# Design review: a minibinder against an H-NS histone family protein

The target was the H-NS histone family protein from Salipiger sp. PrR003.

Target sequence: MALDINLQEMDKAELTELSKKVTKALEDYDARKKVEARAAAEALAKEHGYTLTELLEAGGTKGSKGAPKYADPANQANTWTGRGRKPKWVEAHLEAGHDLEELAIAS

Starting binder sequence: SMKMKKLKKRLKFLKELKKLNKKLIKELEAGNPKGDEKVDQQVQRYYMFQDFLQNLIKKTEKKIAQ

Structure prediction before any mutation:
């Protein structure tokens, strides 16, 4: 069924309120998709006798097989896999004209 | 054989979990346009998990090929 809203019968106050509700619904949409994706992974793990949390911990505690690629020289606890959003300390390093490879964690 | 069936079942599970983990990463990033650092750190943990799963998949495929 196509969406059928009669916008021309609404006054400015009603249109403003609708706009706020649509904006909120879009933000909630992203949150719902995140929850759904996590739930699917959790359900699959549970079917095989695991929790997703314990599998994530197994991947993290081995370190060497999912190890981050880069570390902040000022604070070794700050690490980055090289994927996703660049951390601020990586951006600052590059903006200063330095090479990303200088941040690489030694083998 | 029974060992081969267990290995193939494990491989199917690992591949499906990797697909779901990739989807979760995608949705987490789509929901974080403002760059909340807590979400970014969470995404990094899932990227590490992705690599862990890929390594397990490679090991399982090697055993099946033996």
């Amino acid at each position: 069924m196509a969406l059928d809203i009669n916008l021309q019968e609404m006054d400015k106050a009603e249109l403003t309120e609708l706009s706020k509700k649509v904006t909120k619904a879009l933000e909630d949409y992203d949150a719902r998709k995140k929850v759904e994706a996590r739930a699917a992974a959790e359900a699959l793990a549970k079917e095989h006798g695991y929790t997703l949390t314990e599998l994530l911990e197994a991947g993290g505690t081995k370190g060497s097989k999912g190890a981050p690629k880069y570390a902040d020289p000022a604070n070794q606890a700050n690490t980055w896999t090289g994927r996703g959003r660049k951390p601020k300390w990586v951006e600052a390093h590059l903006e200063a004209g330095h090479d990303l490879e200088e941040l690489a964690i030694a083998s | 054989s029974m060992k081969m069936k267990k290995l193939k079942k494990r491989l199917k599970f690992l591949k499906e979990l990797k697909k779901l983990n990739k989807k979760l990463i995608k949705e987490l990033e789509a929901g974080n346009p403002k760059g909340d650092e807590k979400v970014d750190q969470q995404v990094q943990r899932y990227y590490m998990f992705q690599d862990f799963l890929q390594n397990l998949i490679k090991k399982t495929e090697k055993k099946i090929a033996q």

All structures and effects on binding described here were computed, and none was measured.

## 1. p.Phe52Ser

If p.Phe52Ser were made in the starting binder, binding would probably be compromised. In helix 2, Phe52 had rested against target Ala58 and Gly59. Serine kept Gly59 and hydrogen-bonded to its backbone but gave up Ala58, while binder Leu17 lost target Leu44. The hydrogen bond apparently did not repay the lost packing, and the starting design remained the template.

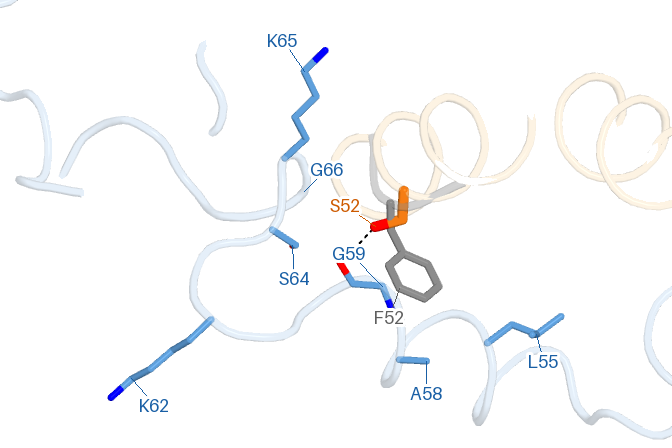
Binder p.Phe52Ser near target Ala58 and Gly59, with the old side chain gray, the new one orange and target residues blue. Dashes in these pictures mark polar contacts in a single prediction; the description keeps to bonds found in a majority of the models.

## 2. p.Glu16Ala

In this binder, p.Glu16Ala was predicted to reduce binding sharply. Glu16, in helix 1, had only grazed target Leu44, yet the mutant could not be placed reliably on the target. So faint a contact did not explain the loss, and the glutamate was kept.

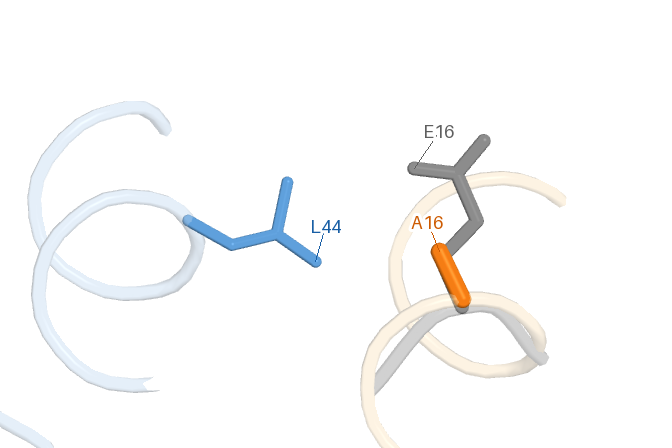
Binder p.Glu16Ala beside target Leu44.

## 3. p.Glu16Asp and p.Met48Val

Within the binder, p.Glu16Asp with p.Met48Val decreased predicted affinity for the target. Asp16 brushed target Leu44 much as glutamate had. In helix 2, Met48 had reached target Gly66, Pro68 and Thr81, whereas the shorter, branched valine met only Pro68. Lost reach was a plausible cause, but the mutations were not separated, and neither was kept.

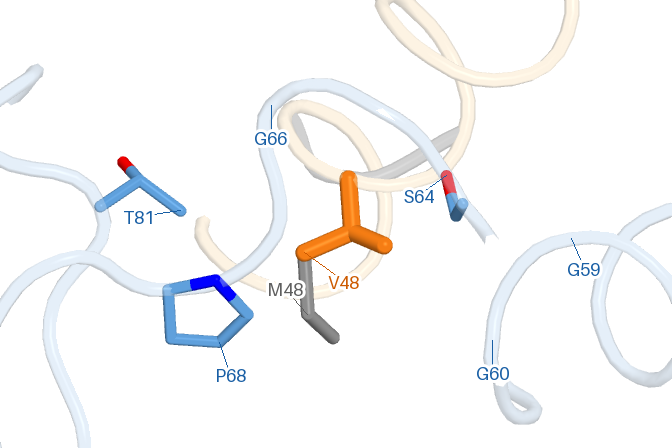
Binder p.Met48Val near target Gly66, Pro68 and Thr81.

## 4. p.Phe13Glu and p.Gly35Asp

If p.Phe13Glu and p.Gly35Asp were made together, binding would probably be severely compromised. Phe13 in helix 1 had nestled among target Leu44, Ala45, His48 and Tyr50, while Gly35 in the binder's loop had skimmed target Arg85. The mutant had no dependable binding mode and was dropped. A charge in that largely nonpolar patch may have been costly, as may the loss of a flexible glycine.

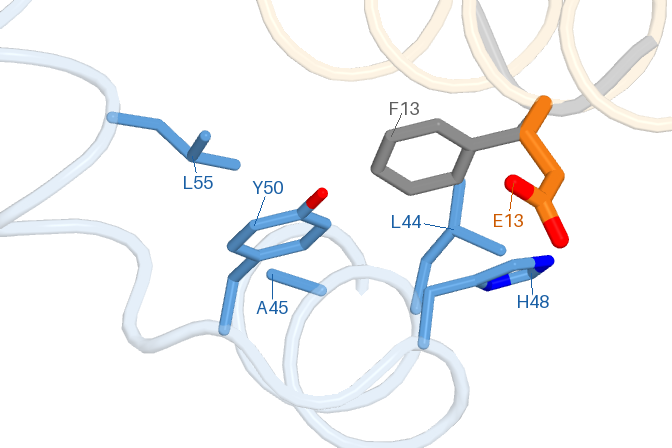
Binder p.Phe13Glu, overlaid on the template's pose, among target Leu44, Ala45, His48 and Tyr50.

## 5. p.Glu27Asp

In this binder, p.Glu27Asp greatly reduced modelled binding. Glu27 in helix 1 had lain against target Lys33; with aspartate, the arrangement of the complex became uncertain. Because the charge was conserved, glutamate's extra length or greater preference for helices probably mattered. The template was unchanged.

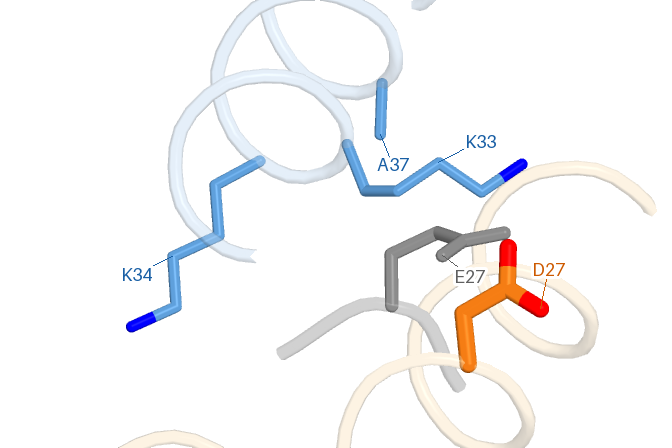
Binder p.Glu27Asp near target Lys33, Lys34 and Ala37.

## 6. p.Leu20Gln

The p.Leu20Gln mutation steeply decreased the binder's computed affinity. Leu20 in helix 1 had covered Ala40, Ala41 and Leu44 on a target helix, and no convincing placement emerged for the mutant. Those nonpolar side chains offered an amide no hydrogen-bonding partner, which likely made glutamine expensive to bury. Leucine stayed.

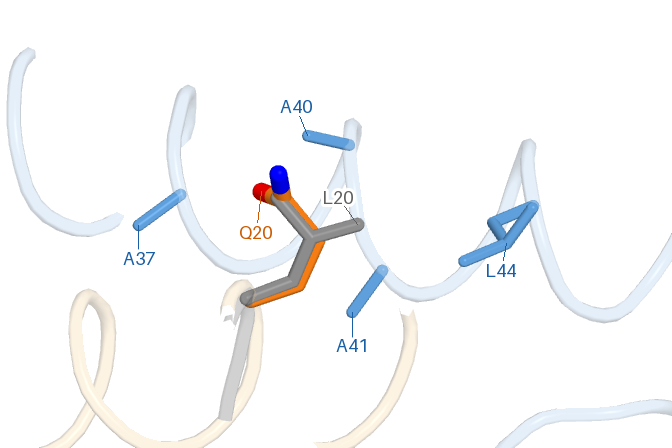
Binder p.Leu20Gln, overlaid on the template's pose, facing target Ala40, Ala41 and Leu44.

## 7. p.Glu16Tyr and p.Gly31Tyr

If p.Glu16Tyr and p.Gly31Tyr were introduced, binding would probably be much weaker. Both helix 1 positions had been peripheral, with Glu16 just reaching target Leu44 and Gly31 just reaching target Asp30. The mutant's position on the target was unresolved, and it was set aside. Bulky rings may have crowded the interface edge, but the contacts did not show which mutation was responsible.

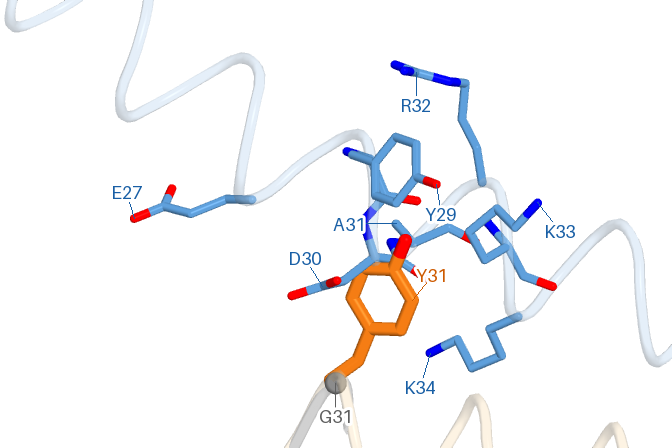
Binder p.Gly31Tyr, overlaid on the template's pose, near target Asp30, Lys33 and Lys34.

## 8. p.Gln42Glu

In this binder, p.Gln42Glu boosted predicted binding. Gln42 in helix 2 had made only glancing contact with target Arg38, whereas glutamate formed a salt bridge with it. The gain probably came from placing a complementary charge beside the arginine with almost no change in side-chain size. This mutant became the template.

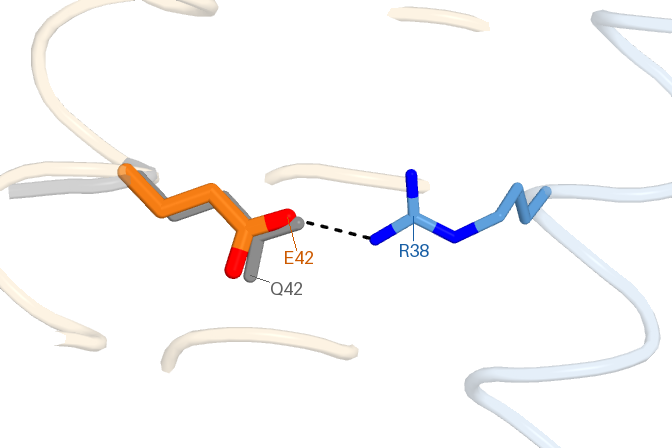
Binder p.Gln42Glu beside target Arg38.

## 9. p.Asn55Asp

Within the binder, p.Asn55Asp did not appreciably alter predicted affinity. Both residues at this helix 2 position leaned on target Lys65, and binder Leu17 picked up target Ala41. The new carboxylate formed no salt bridge with the lysine, which may explain why the charge added little. The template kept Asn55.

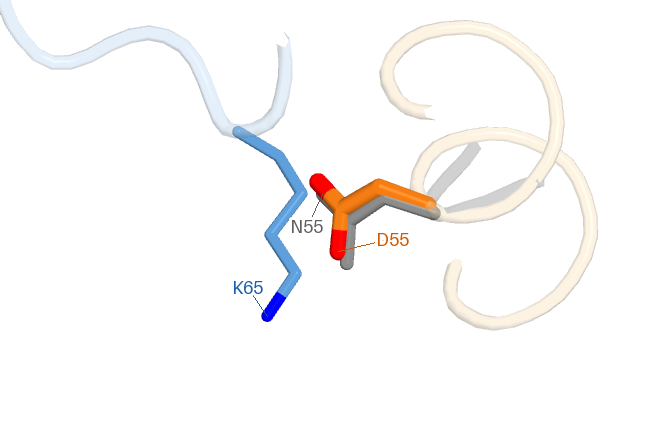
Binder p.Asn55Asp beside target Lys65.

## 10. p.Leu17Phe and p.Tyr46Gln

If p.Leu17Phe and p.Tyr46Gln were made, binding would probably be heavily compromised. Leu17 in helix 1 had touched target Leu44, while Tyr46 in helix 2 had hydrogen-bonded to target Arg38 and lain against Leu56. The mutant yielded no trustworthy complex and was discarded. Crowding at position 17, loss of the ring at 46, or both could have been the cause.

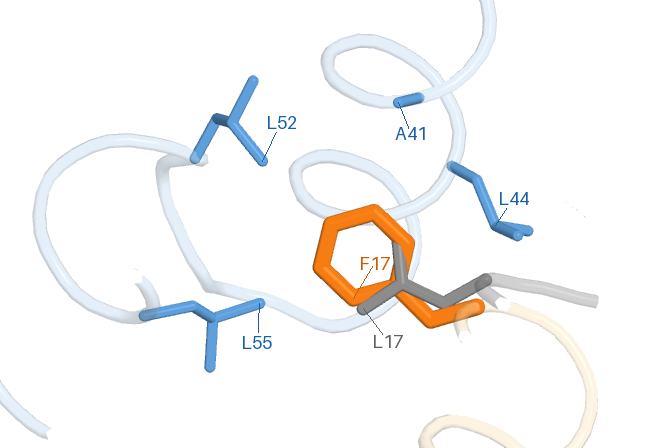
Binder p.Leu17Phe among target Ala41, Leu44, Leu52 and Leu55.

## 11. p.Gln44Glu

In this binder, p.Gln44Glu left modelled binding about the same. Like Gln44 in helix 2, glutamate packed against target Trp80 and Thr81 and hydrogen-bonded to the threonine's side chain and backbone. The bond to the target's Arg83 backbone disappeared, as did contacts of binder Tyr47, Met48 and Asn55 with target Gly84, Pro68 and Lys65, respectively. Why these losses cost so little was unclear. Gln44 was retained.

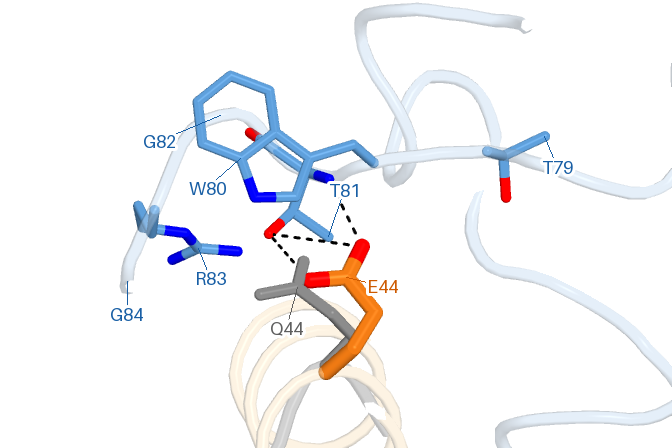
Binder p.Gln44Glu near target Trp80, Thr81 and Arg83.

## 12. p.Gly31Ala

Within the binder, p.Gly31Ala increased predicted affinity for the target. Gly31, at the end of helix 1, had scarcely met target Asp30, whereas alanine settled against it. A methyl group may have added packing and steadied the helix without the bulk of the tyrosine tried earlier. The mutant became the template, carrying Glu42 and Ala31.

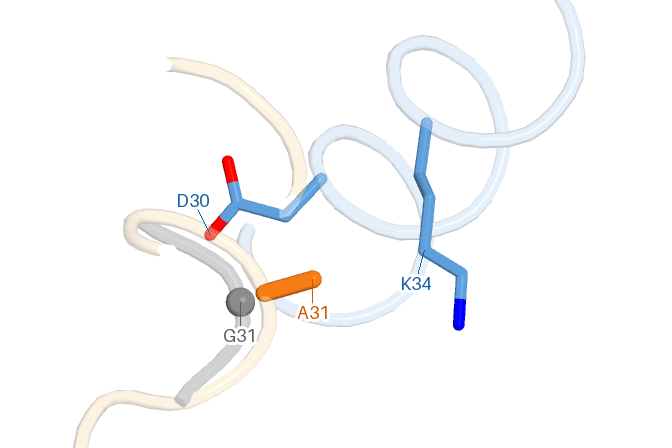
Binder p.Gly31Ala near target Asp30 and Lys34.

## 13. p.Phe49Leu and p.Asn55Asp

If p.Phe49Leu and p.Asn55Asp were made together in helix 2, binding would probably be improved. Leu49 preserved phenylalanine's contacts with target Leu55 and Leu56, and binder Arg45 newly reached Leu56. Asp55 rested on target Lys65, where Asn55 had no stable contact in this template.

Leucine may have fitted the aliphatic surface more comfortably. However, it was never tested alone, and the neutral result for p.Asn55Asp came from an earlier template, so the credit belonged to the pair. Both mutations joined the template.

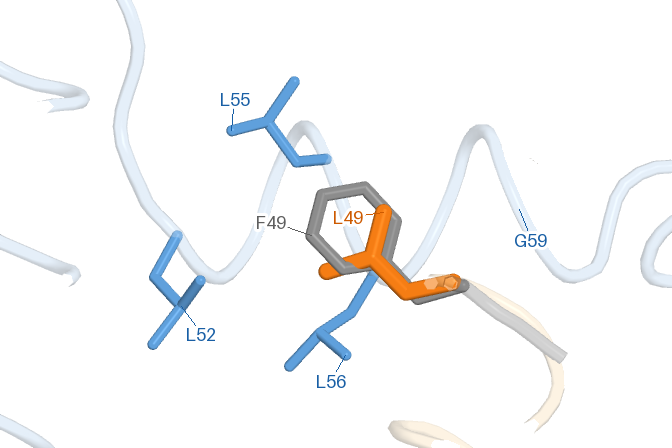
Binder p.Phe49Leu facing target Leu52, Leu55 and Leu56.

## 14. p.Met48Phe

In this binder, p.Met48Phe reduced computed binding. Met48 in helix 2 had spanned target Gly60, Gly66, Pro68 and Thr81. Phenylalanine lost Gly60 but kept the rest, and binder Ala31 regained a contact with target Asp30 that had lapsed in the template. Together with the earlier valine mutant, this suggested that the site preferred a long, flexible chain. Methionine stayed.

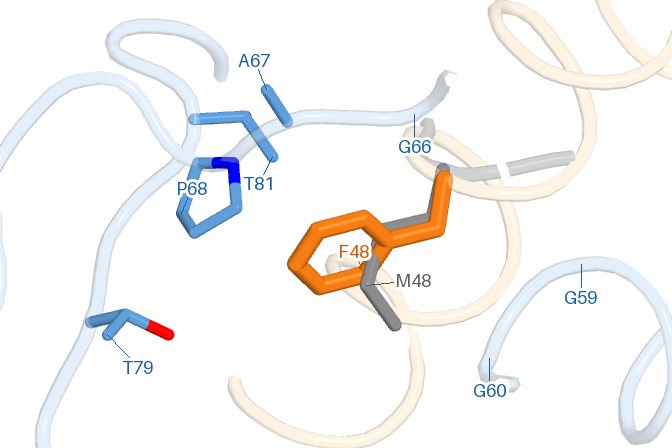
Binder p.Met48Phe among target Gly60, Gly66, Pro68 and Thr81.

## 15. p.Leu20Trp and p.Leu49Met

Combining p.Leu20Trp with p.Leu49Met greatly decreased the binder's expected affinity. Leu20 in helix 1 had fitted against target Ala40, Ala41 and Leu44, and Leu49 in helix 2 against target Leu55 and Leu56. The mutant could not be positioned with confidence and was dropped. Tryptophan may have been too large for the space between the helices, although methionine's share remained unknown.

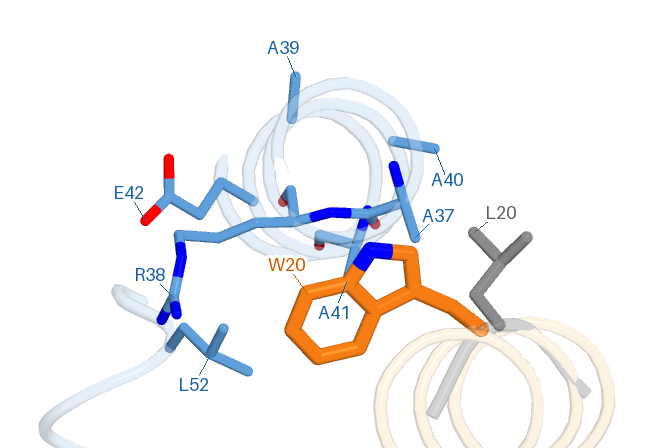
Binder p.Leu20Trp, overlaid on the template's pose, near target Ala37, Ala40 and Ala41.

## 16. p.Leu17Val and p.Tyr46Phe

If p.Leu17Val and p.Tyr46Phe were made, binding would probably suffer badly. Val17 in helix 1 still touched target Leu44. Phe46 in helix 2 kept target Leu56 and added Leu52 but, lacking a hydroxyl, lost the hydrogen bond to Arg38. Binder Phe13, Glu27 and Arg45 also parted from target Leu44, Lys34 and Leu56, respectively. Either the missing bond or valine's poorer fit in a helix could have loosened the interface, and neither mutation was kept.

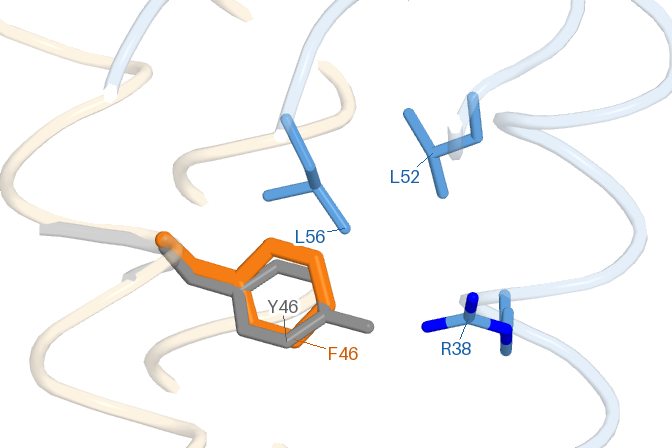
Binder p.Tyr46Phe near target Arg38, Leu52 and Leu56.

## 17. p.Phe13Leu

In this binder, p.Phe13Leu sharply reduced predicted binding. Phe13 in helix 1 had covered target Leu44, Ala45, His48 and Tyr50, but leucine reached only His48. Binder Glu27 lost target Ala37, while binder Leu17 gained target Ala41 and the backbone of binder Pro33 hydrogen-bonded to target Arg85. Hydrophobicity alone seemed insufficient without the broad aromatic ring, and Phe13 was retained.

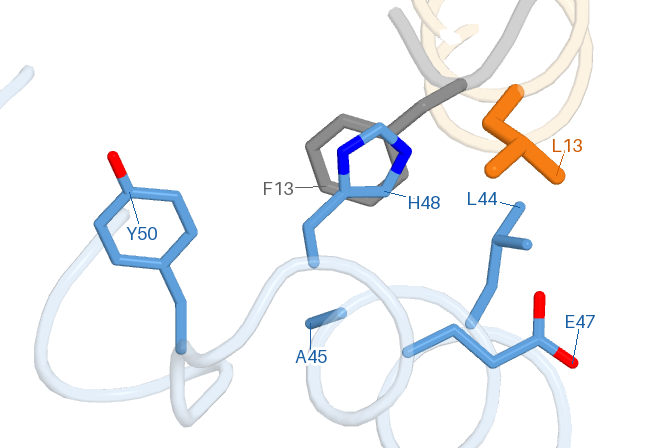
Binder p.Phe13Leu among target Leu44, Ala45, His48 and Tyr50.

## 18. p.Pro33Gln and p.Asp51Ser

Within the binder, p.Pro33Gln with p.Asp51Ser greatly decreased modelled affinity. Pro33 in the loop had grazed target Arg85, and glutamine found no lasting partner. In helix 2, Ser51 replaced aspartate's salt bridge to target Arg83 with simple packing and a hydrogen bond to the Gly84 backbone.

Target Arg85 gained a salt bridge with binder Glu29 and contact with Tyr47, but lost its bond to the binder's Asn32 backbone and its packing with Asp40. Binder Met48 gained target Arg83, and binder Glu27 lost target Lys34. A looser loop, the missing charge or both may have driven this rearrangement. The template was unchanged.

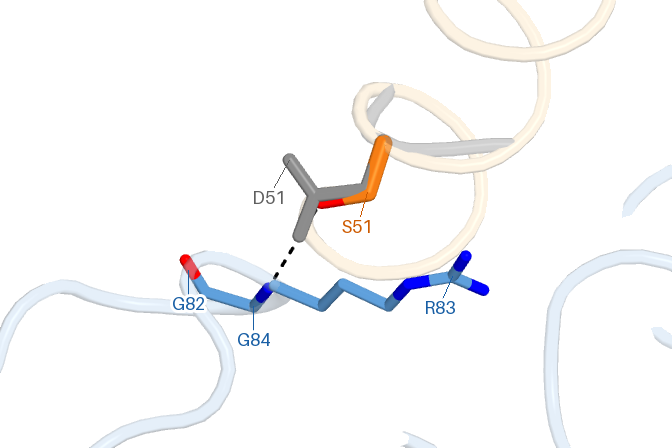
Binder p.Asp51Ser near target Gly82, Arg83 and Gly84, with the template overlaid on the mutant's pose.

## Final design

The best design was mutant 13, which carried p.Gly31Ala, p.Gln42Glu, p.Phe49Leu and p.Asn55Asp. It was predicted to bind far better than the starting binder, and its interface was modelled with confidence.

Final binder sequence: SMKMKKLKKRLKFLKELKKLNKKLIKELEAANPKGDEKVDQEVQRYYMLQDFLQDLIKKTEKKIAQ

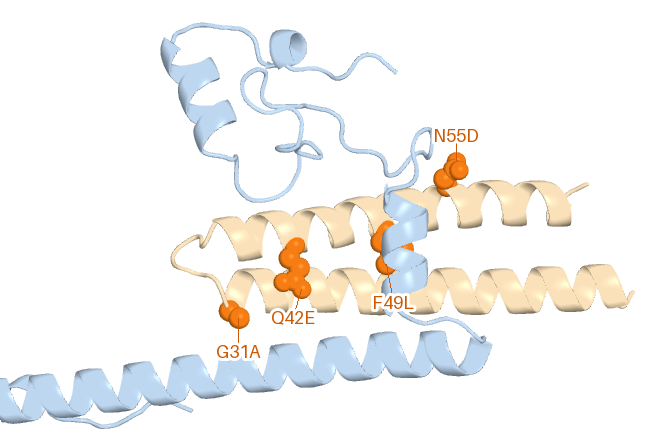
The whole final complex, with the target pale blue, the binder pale orange and side chains that differ from the start as orange spheres.

## What this target wanted from a binder

On binder helix 1, the predictions favored an aromatic ring at position 13 for the patch around target His48 and Tyr50, and leucine at 20 against target Ala40, Ala41 and Leu44, flanked by binder Leu17 and Leu24. They also favored a small alanine at 31 and glutamate at 27 and 16, the last for reasons the contacts left unclear.

On helix 2, they favored an acid at 42 for target Arg38, flexible methionine at 48 near target Pro68, and phenylalanine at 52 over target Ala58 and Gly59. Binder Leu49 and Asp55 were favored as a pair. Keeping Tyr46 for target Arg38 and Asp51 for target Arg83 looked prudent, though only double mutants supported this. Binder Asn32, Asp40, Gln44 and Tyr47 held the target loop from Trp80 to Arg85; of these, only Gln44 was varied, and it tolerated glutamate.

The predictions disfavored polar residues at the nonpolar anchors, smaller side chains at binder positions 13, 16, 27 and 52, and a rigid ring at 48. Large aromatics at 16, 17, 20 and 31 appeared only in double mutants, all predicted to bind far worse. Every predicted gain came from modest substitutions that preserved the existing packing.